Mutational analysis of a minibinder against a YhgA-like protein

The surface covered by the binder is largely helical. Aromatic and aliphatic side chains from helices near the target's N-terminus lie alongside a few strand and loop residues and a helical stretch near its C-terminus. The target is a putative transposase, a YhgA-like domain-containing protein from Sorangium cellulosum, and the binder is a 94-residue miniprotein. No variant has been made or assayed, so all structures and binding outcomes here are computed.

Target sequence: MPKSPRKRALSSPHDALFQWTFSQREHAVGLLKAALPPPLVAAVRWGTLRVEKGSFVDRALRSRHSDLVLSARIGEGRVYVYVIVEQQRDVEALMVFRMGLYMMRLWEQLVREQPGLKKLPPVMPVLVHHSDTGWTAARAFEDIVAIDGPARAALLPHTPRFELRLIDVSGGRAGDLVEQALTALG

Starting binder sequence: MKELLEKILETLKELPGPEDPEKVFERFMGVLEATIDKFIVAASGDNLYVYDKKTGKYYLYNAETQELKEYPSLESAPEDMRKELEEAIKEEEQ

Predicted starting complex, target first:
């Protein structure tokens, strides 16, 4: 049935490189512009971009993937972006479920830390996936819930629904950089 | 390996804006693959701490100043660098 994650996308030491790199403001901006749909990119007030620290991402969430929480103002509120970066050859079938857990934990922390919050801010779930085969699993939460069949119309309104934003990177510059680096070492 | 590290740091400094947004992650993942077997990495604030497993040398890179400093041993390195790299090396040995 649903499987637990088989391995982390990045080891603990290499998570440091990810966090260090994208905690730099100019790279955080680049990451979000790459990750978000163009209408959202146009709506964000980029001067308000914030790399969120551990108050929104507890240790249980961080121990499973290399992750980063970013936020910026949009209109009168803030949008949060939860980014998971993984490097694995196997596609995790229940990654959408895992992303849902992380989104709920972030909202839980926001509610706890902001007494009087009247509405939850939007959270954009972003998965950055790098493999030779590309991403082949579900992107929508309702597609991993067993509601197919004659009862679908009755079950769907009671089923959580969201889609993850997928950045599926493969080939190209990654291969060039590795080959160039190895050649330079001779 | 200092030359590889310098290329990695230059690549990370030049991670682009939105001309080719999907390539940002592709470039980062390539840097990660280049480091996974060659360096042990830790970080604190603006500082990136690097141990070169082949040469045994230690490096401190600061994102704000963009200066790369070399240390021949952890005993000669700043305390925060020593603490973070010792922990990262210990984890690698498991």
């Amino acid at each position: 049935m649903p499987k637990s994650p088989r391995k982390r996308a990045l080891s603990s030491p290499h998570d440091a490189l990810f966090q260090w790199t994208f905690s730099q403001r100019e790279h955080a901006v680049g990451l979000l512009k790459a990750a978000l749909p163009p209408p959202l990119v146009a709506a964000v007030r980029w001067g308000t971009l914030r790399v969120e620290k551990g108050s929104f991402v507890d240790r249980a969430l961080r121990s499973r993937h290399s992750d980063l929480v970013l936020s910026a103002r949009i209109g009168e509120g803030r949008v949060y972006v939860y980014v998971i970066v993984e490097q694995q050859r196997d596609v995790e079938a229940l990654m959408v479920f895992r992303m849902g857990l992380y989104m709920m934990r972030l909202w839980e922390q926001l509610v706890r830390e902001q007494p009087g919050l009247k509405k939850l801010p939007p959270v954009m779930p972003v998965l950055v996936h790098h493999s030779d085969t590309g991403w082949t699993a579900a992107r929508a939460f309702e597609d991993i819930v067993a509601i197919d069949g004659p009862a679908r119309a009755a079950l769907l309104p009671h089923t959580p629904r969201f889609e993850l934003r997928l950045i599926d990177v493969s080939g190209g510059r990654a291969g060039d950089l590795v080959e160039q680096a190895l050649t330079a070492l001779g | 390996m200092k030359e590889l590290l310098e290329k990695i740091l230059e690549t990370l400094k030049e991670l682009p804006g939105p001309e080719d947004p999907e390539k940002v992650f592709e470039r980062f993942m390539g840097v990660l693959e280049a480091t996974i077997d060659k360096f042990i990495v830790a970080a604190s604030g603006d500082n990136l701490y690097v141990y070169d497993k082949k040469t045994g040398k230690y490096y401190l890179y600061n994102a704000e100043t963009q200066e790369l400093k070399e240390y021949p041993s952890l005993e000669s390195a700043p305390e925060d660098m020593r603490k973070e790299l010792e922990e990262a090396i210990k984890e690698e040995e498991q």

Each variant is built on, and compared with, the template, meaning the best design up to that point. The starting binder is the first template.

1. If N47S+L48K is introduced, predicted binding falls sharply. Both positions lie on the binder's second strand, where N47 grazes target W20 and L48 packs against target L17 and W20. The variant cannot be placed reliably, so its contacts are unknown. Losing the leucine's fit against these nonpolar residues is a plausible cause, although the two mutations are not separated.

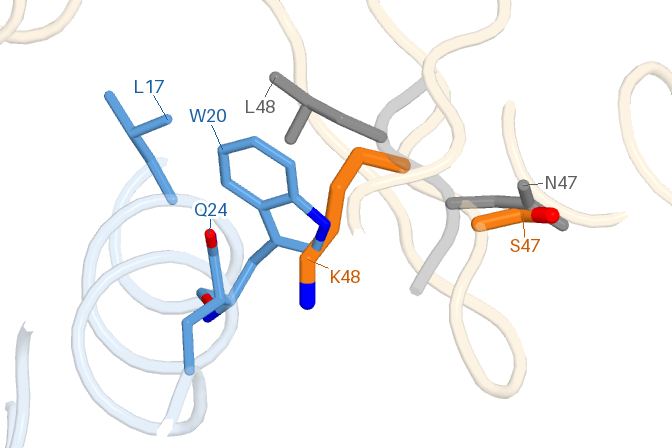
N47S+L48K, overlaid on the template's pose near target L17, W20 and Q24, with old side chains gray, new ones orange and target residues blue. Here and below, any dashes link polar atoms that lie close in one sampled model; the text counts only contacts that most of the models share.

2. Once V41R is made, the binder is expected to grip the target far more loosely than the template does. V41, on the first strand, lightly touches target P13, A16 and L17, and no dependable pose emerges with arginine. This nonpolar patch presumably has neither room for a long side chain nor a partner for its charge.

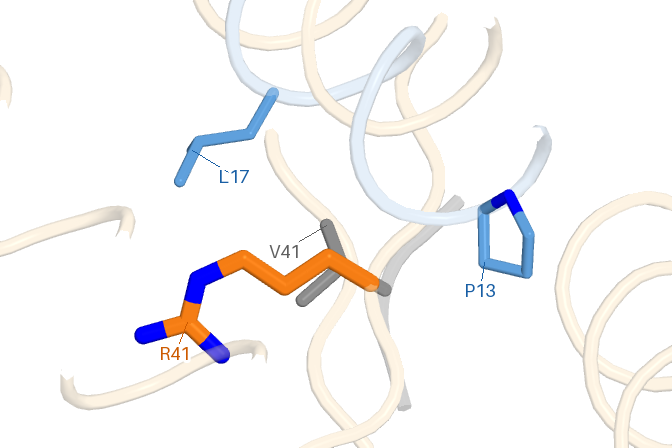
V41R, overlaid on the template's pose near target P13 and L17.

3. With P18E+P21K+F25Y, the template remains by far the better predicted binder. In the template, loop residue P18 rests on target K33, while in the second helix P21 meets target A34 and F25 packs against target L31, V128 and I167. The variant's placement is uncertain. Removing two prolines may loosen the backbone, and the tyrosine hydroxyl may be poorly tolerated among aliphatic side chains.

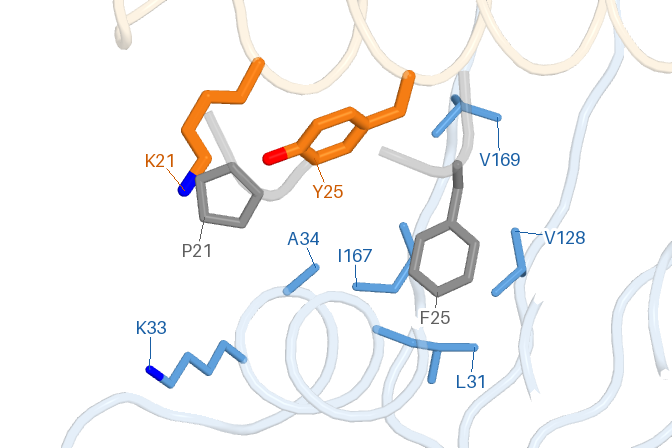
P21K and F25Y, overlaid on the template's pose near target L31, K33, A34, V128, I167 and V169.

4. The V24I+V50I+Y61Q variant, set against the template, is a much weaker predicted binder. V24 in the second helix and V50 in the second strand have no consistent target contact, whereas Y61 in the third strand lies against target W20. With no reliable model of the new complex, the loss cannot be assigned to any one mutation.

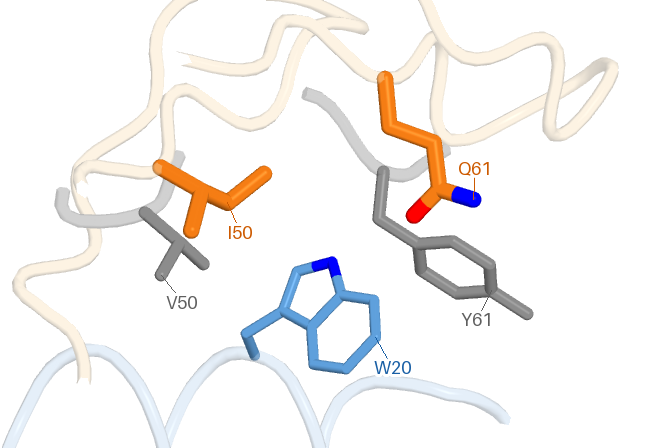
V50I and Y61Q, overlaid on the template's pose with target W20.

5. For K7Y+L48W, computed affinity is far lower, and the binding mode is unresolved. K7, in the first helix, makes no persistent contact with the target. Tryptophan keeps position 48 hydrophobic, but its rigid double ring may not fit where leucine meets target L17 and W20. A contribution from K7Y cannot be excluded.

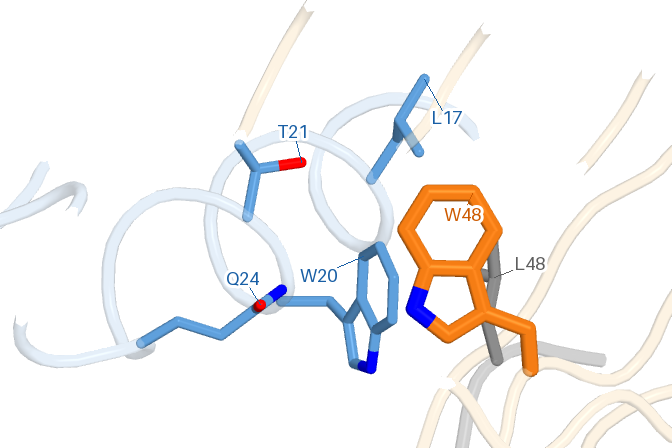
L48W, overlaid on the template's pose near target L17, W20, T21 and Q24.

6. M1I+P16E+A42M renders the binder much less adherent to the target in the model, with no trustworthy pose. The original residues are peripheral: terminal M1 brushes target L185, A42 on the first strand brushes target A16, and loop residue P16 has no stable contact. These contacts do not explain so large a loss.

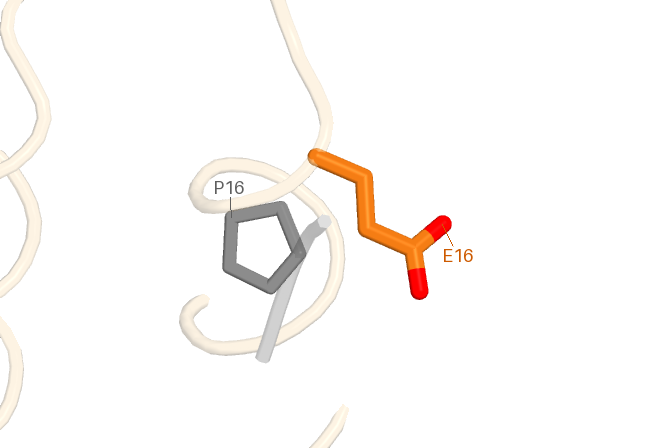
P16E, overlaid on the template's pose, with no target residue close enough to draw.

7. If G45I+L48Y is introduced, predicted binding drops steeply. Loop residue G45 only skims target W20, beside the packing that L48 supplies, and the variant has no well-defined position on the target. Tyrosine may reproduce the leucine's fit poorly, and a branched residue in place of glycine may also strain the loop.

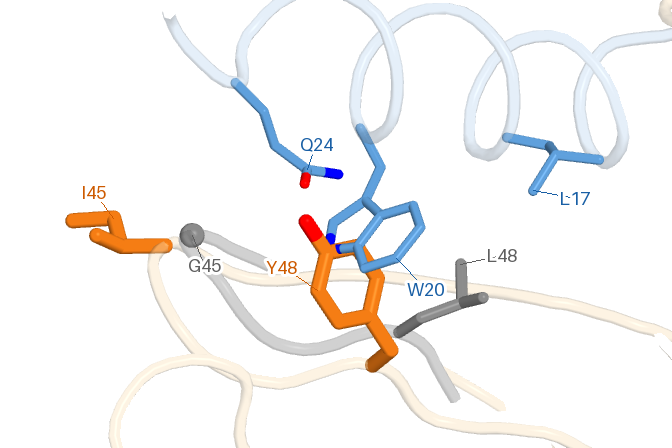
G45I+L48Y, overlaid on the template's pose near target L17, W20 and Q24.

8. Once P18M+F28L+E91D is made, the expected grip is far looser than the template's. F28, in the second helix, sits among target L17, F18, T21 and F22. P18 contacts target K33, and E91 in the third helix just reaches target S12. No credible pose is obtained. Leucine might underfill the aromatic pocket, but this variant does not isolate that effect.

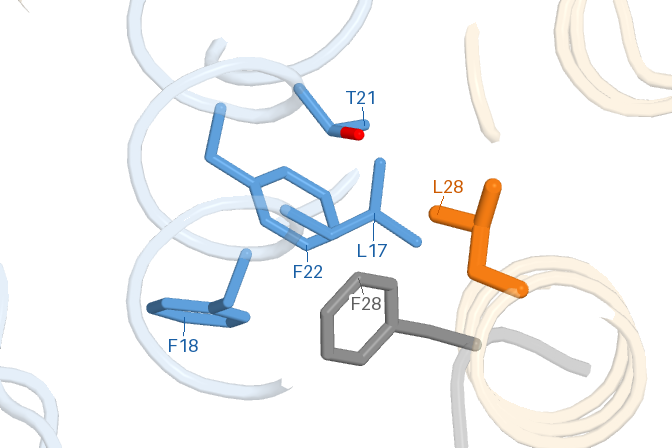
F28L with target L17, F18, T21 and F22.

9. With L48I alone, the template is again by far the better predicted binder, and the variant cannot be docked with confidence. Isoleucine matches leucine in size and hydrophobicity but branches nearer the backbone. Together with the lysine, tryptophan and tyrosine variants, this suggests that packing on target L17 and W20 depends on the particular shape of leucine.

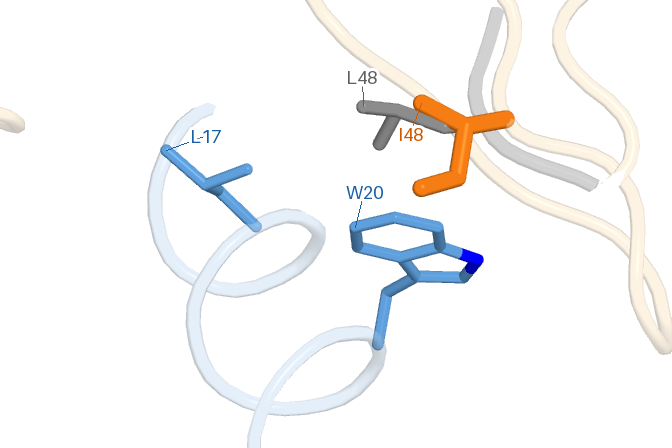
L48I, overlaid on the template's pose near target L17 and W20.

10. The E14A variant, set against the template, is a stronger predicted binder. E14, in the first helix, has no regular target contact, and alanine adds only a faint one with target L185. That hardly explains the gain, which may instead reflect alanine's preference for helices or the removal of a charge. This variant becomes the template.

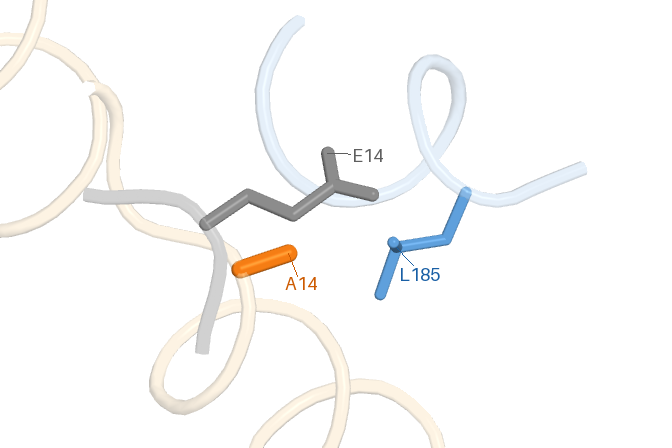
E14A with target L185.

11. For L15Y+V24Y+N47L, computed affinity is lower. In this template, both L15 in the first helix and V24 pack on target F22. Y24 keeps that contact, adds target G30 and L31, and hydrogen-bonds to target H27, including its backbone. Y15, however, retains only the leucine's contact with target H27 and loses F22. L47 still merely grazes target W20, and binder L32 gains target L17. The new contacts may not repay the cost of accommodating two tyrosines, so the template stays.

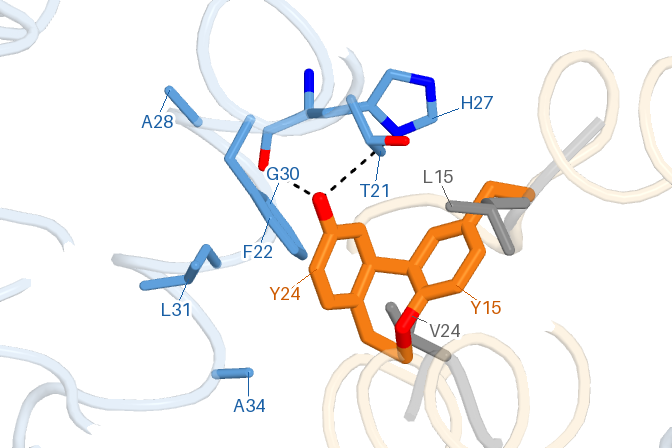
L15Y and V24Y near target T21, F22, H27, G30 and L31.

12. K13L+A43P renders the binder far less adherent in the model, and its pose is indeterminate. K13, in the first helix, has only marginal contact with target H27, while A43 packs on target W20 from the first strand. Proline lacks a backbone NH and could distort that strand, though K13L may share responsibility.

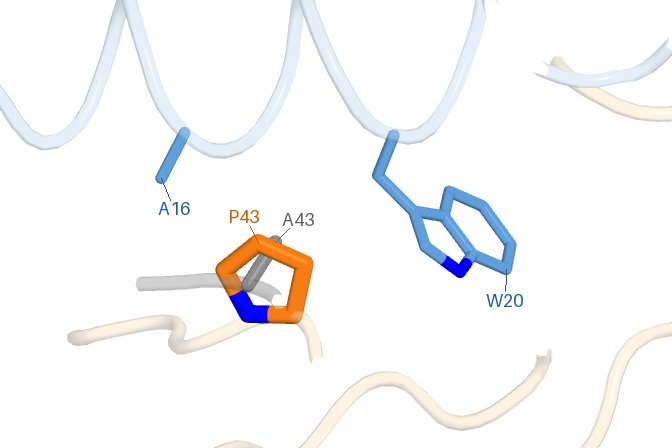
A43P with target A16 and W20.

13. If L12I+V24I+Y61Q is introduced, predicted binding rises. I12, in the first helix, keeps the leucine's packing on target L17 and its backbone hydrogen bond to target H27, and adds target W20 and T21. I24 extends from target F22 to G30, and Q61 still lies against target W20. Binder L9 also gains target W20, while binder A43 shifts from it to target A16. Closer nonpolar packing is a reasonable explanation, without any single mutation earning the credit. All three are carried forward, so V24I and Y61Q, both present in variant 4, are tolerated in this setting.

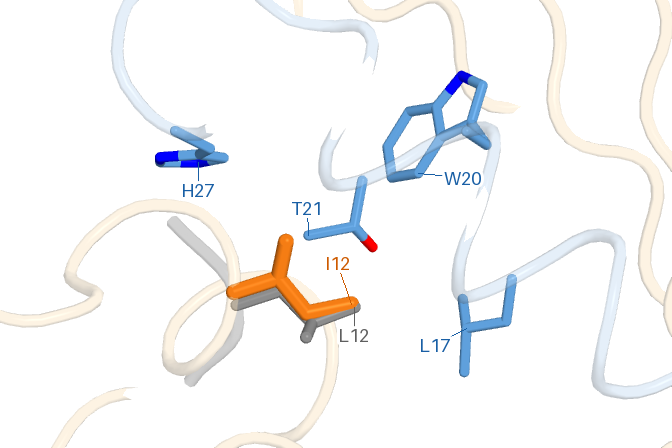
L12I with target L17, W20, T21 and H27.

14. Once M29T+A63G is made, the binder is expected to hold the target far more loosely than the template does. M29 reaches from the second helix to target Q87, H130 and V169, and loop residue A63 packs on target W20 and Q24. The variant yields no reliable complex. Both mutations shorten a contacting side chain, so lost packing at either site could be responsible.

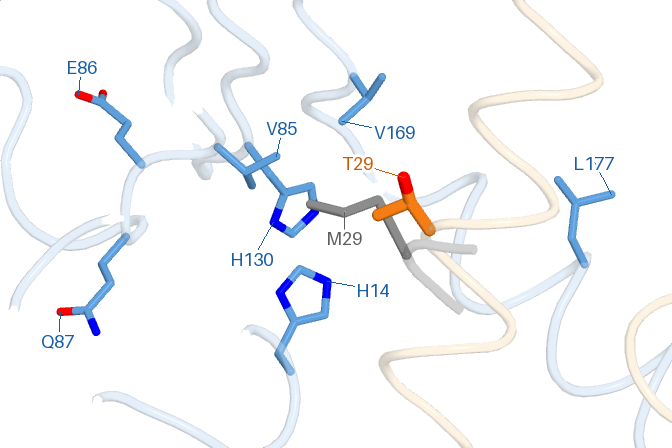
M29T near target H14, Q87, H130 and V169.

15. With V50I alone, the template is the much better predicted binder, and the variant's placement is doubtful. V50 has no consistent target contact, so the interface offers no direct explanation. The result does raise the possibility that V50I contributed to the loss in variant 4.

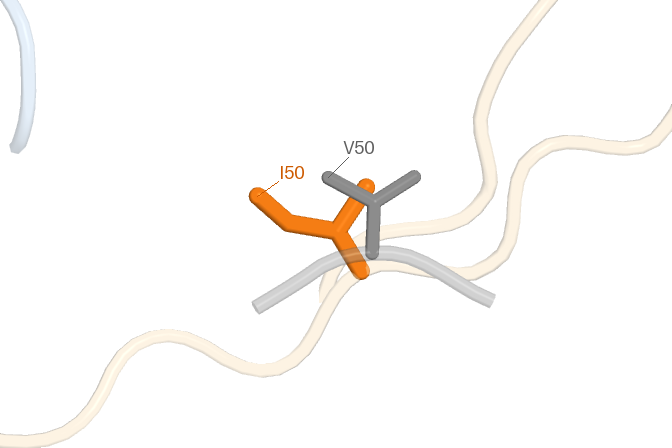
V50I, with no target residue close enough to draw.

16. The E33I+I36E variant, set against the template, is a stronger predicted binder. In the second helix, I33 gives up the glutamate's hydrogen bond to target Q87 but keeps its packing on target A174 and V178, neighbours that probably suit an aliphatic residue better. In the following loop, I36 only brushes target Q87, whereas E36 packs on target H14. Binder P16 gains target E26 and H27, while binder P18 loses target K33 and binder L32 loses target Q87. The two mutations are not separated, and both enter the template.

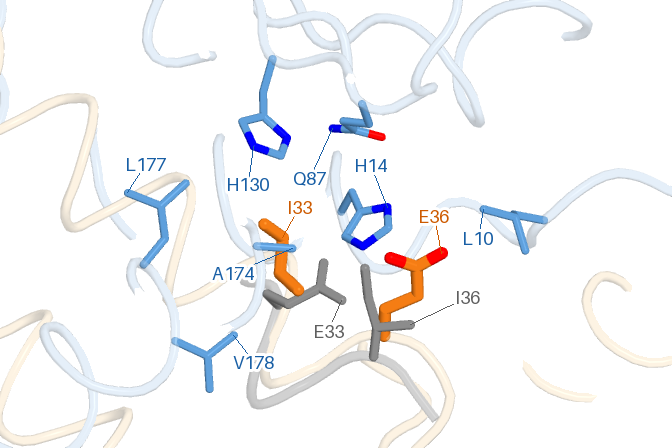
E33I+I36E near target H14, Q87, A174, L177 and V178.

17. For V50I on this new template, computed affinity is about unchanged. Neither side chain contacts the target consistently, although binder L9 loses its packing on target W20. The contrast with variant 15 suggests that the effect depends on the surrounding sequence or reflects uncertainty in the modelling. The mutation is not retained.

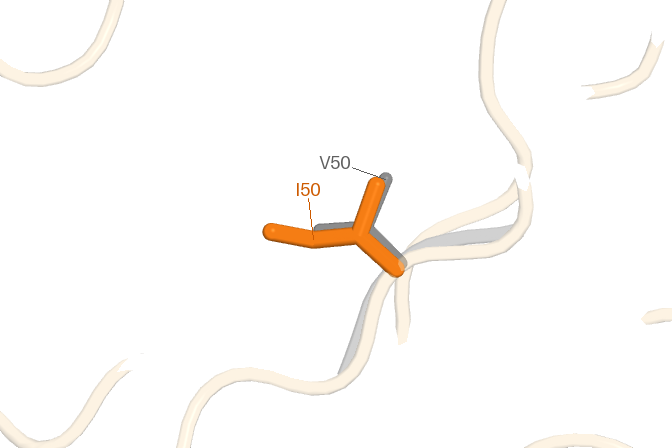
V50I in the new template, with no target residue close enough to draw.

18. G30A+E36S renders the binder neither appreciably more nor less adherent in the model. In the second helix, A30 packs on target L177 and V178, which glycine only skims, while S36 keeps just a trace of the contact with target H14. Binder T11, I24 and M29 gain target L185, L31 and V128, respectively. The mutations may offset each other or both matter little, and the template stays.

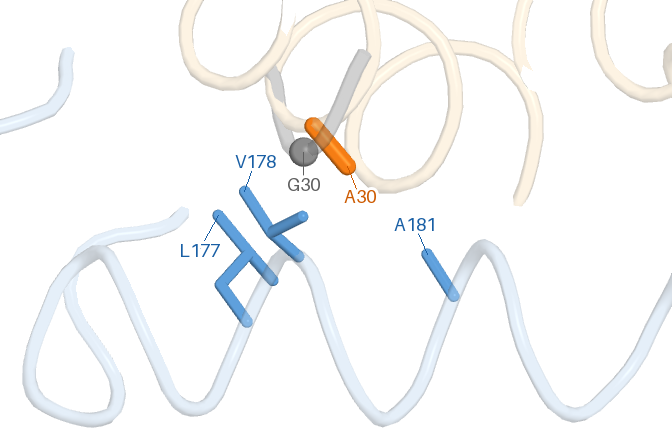
G30A with target L177, V178 and A181.

The best design is therefore variant 16, which carries L12I+E14A+V24I+E33I+I36E+Y61Q. It is predicted to bind far better than the starting binder, and its interface is modelled with confidence.

Final binder sequence: MKELLEKILETIKALPGPEDPEKIFERFMGVLIATEDKFIVAASGDNLYVYDKKTGKYYLQNAETQELKEYPSLESAPEDMRKELEEAIKEEEQ

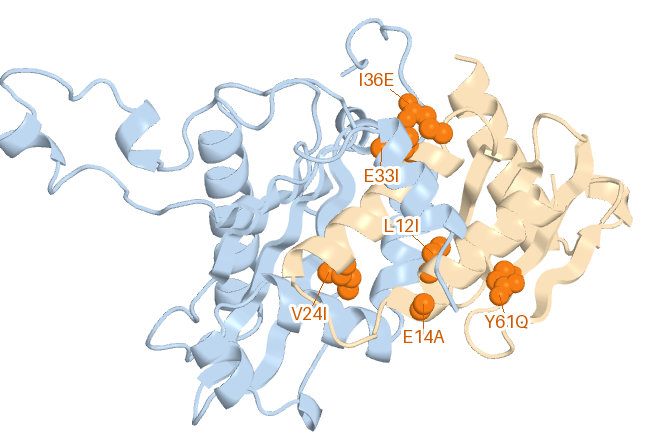
The final complex, with the target pale blue, the binder pale orange and side chains that differ from the start shown as orange spheres.

Against this target, the predictions favor closely fitted nonpolar side chains. Target L17 and W20 are central, and are met by binder I12 and L48, with binder V41 beside L17 and binder L9, Q61 and A63 around W20. The clearest single-mutation evidence supports leucine at 48 and valine over arginine at 41. Backbone hydrogen bonds from binder I12 to target H27, binder L32 to target H14 and binder D46 to target W20 supplement this packing.

The binder's second helix carries much of the remaining interface. The favored design places phenylalanine at 28 against target L17, F18, T21 and F22, phenylalanine at 25 against target L31, V128 and I167, and methionine at 29 against target H130 and V169. Aliphatic residues at 15 and 24 cover target F22, and another at 33 covers target A174 and V178. These preferences rest on combined mutations and are less certain, whereas alanine at 14 is favored on its own.

The predictions argue against reshaping position 48 or placing a long, charged residue at 41. More tentatively, they disfavor paired tyrosines at 15 and 24, proline at 43, replacement of the prolines at 18 and 21, and smaller side chains at 28, 29 and 63. Additional contacts, even hydrogen bonds, do not by themselves ensure stronger predicted binding.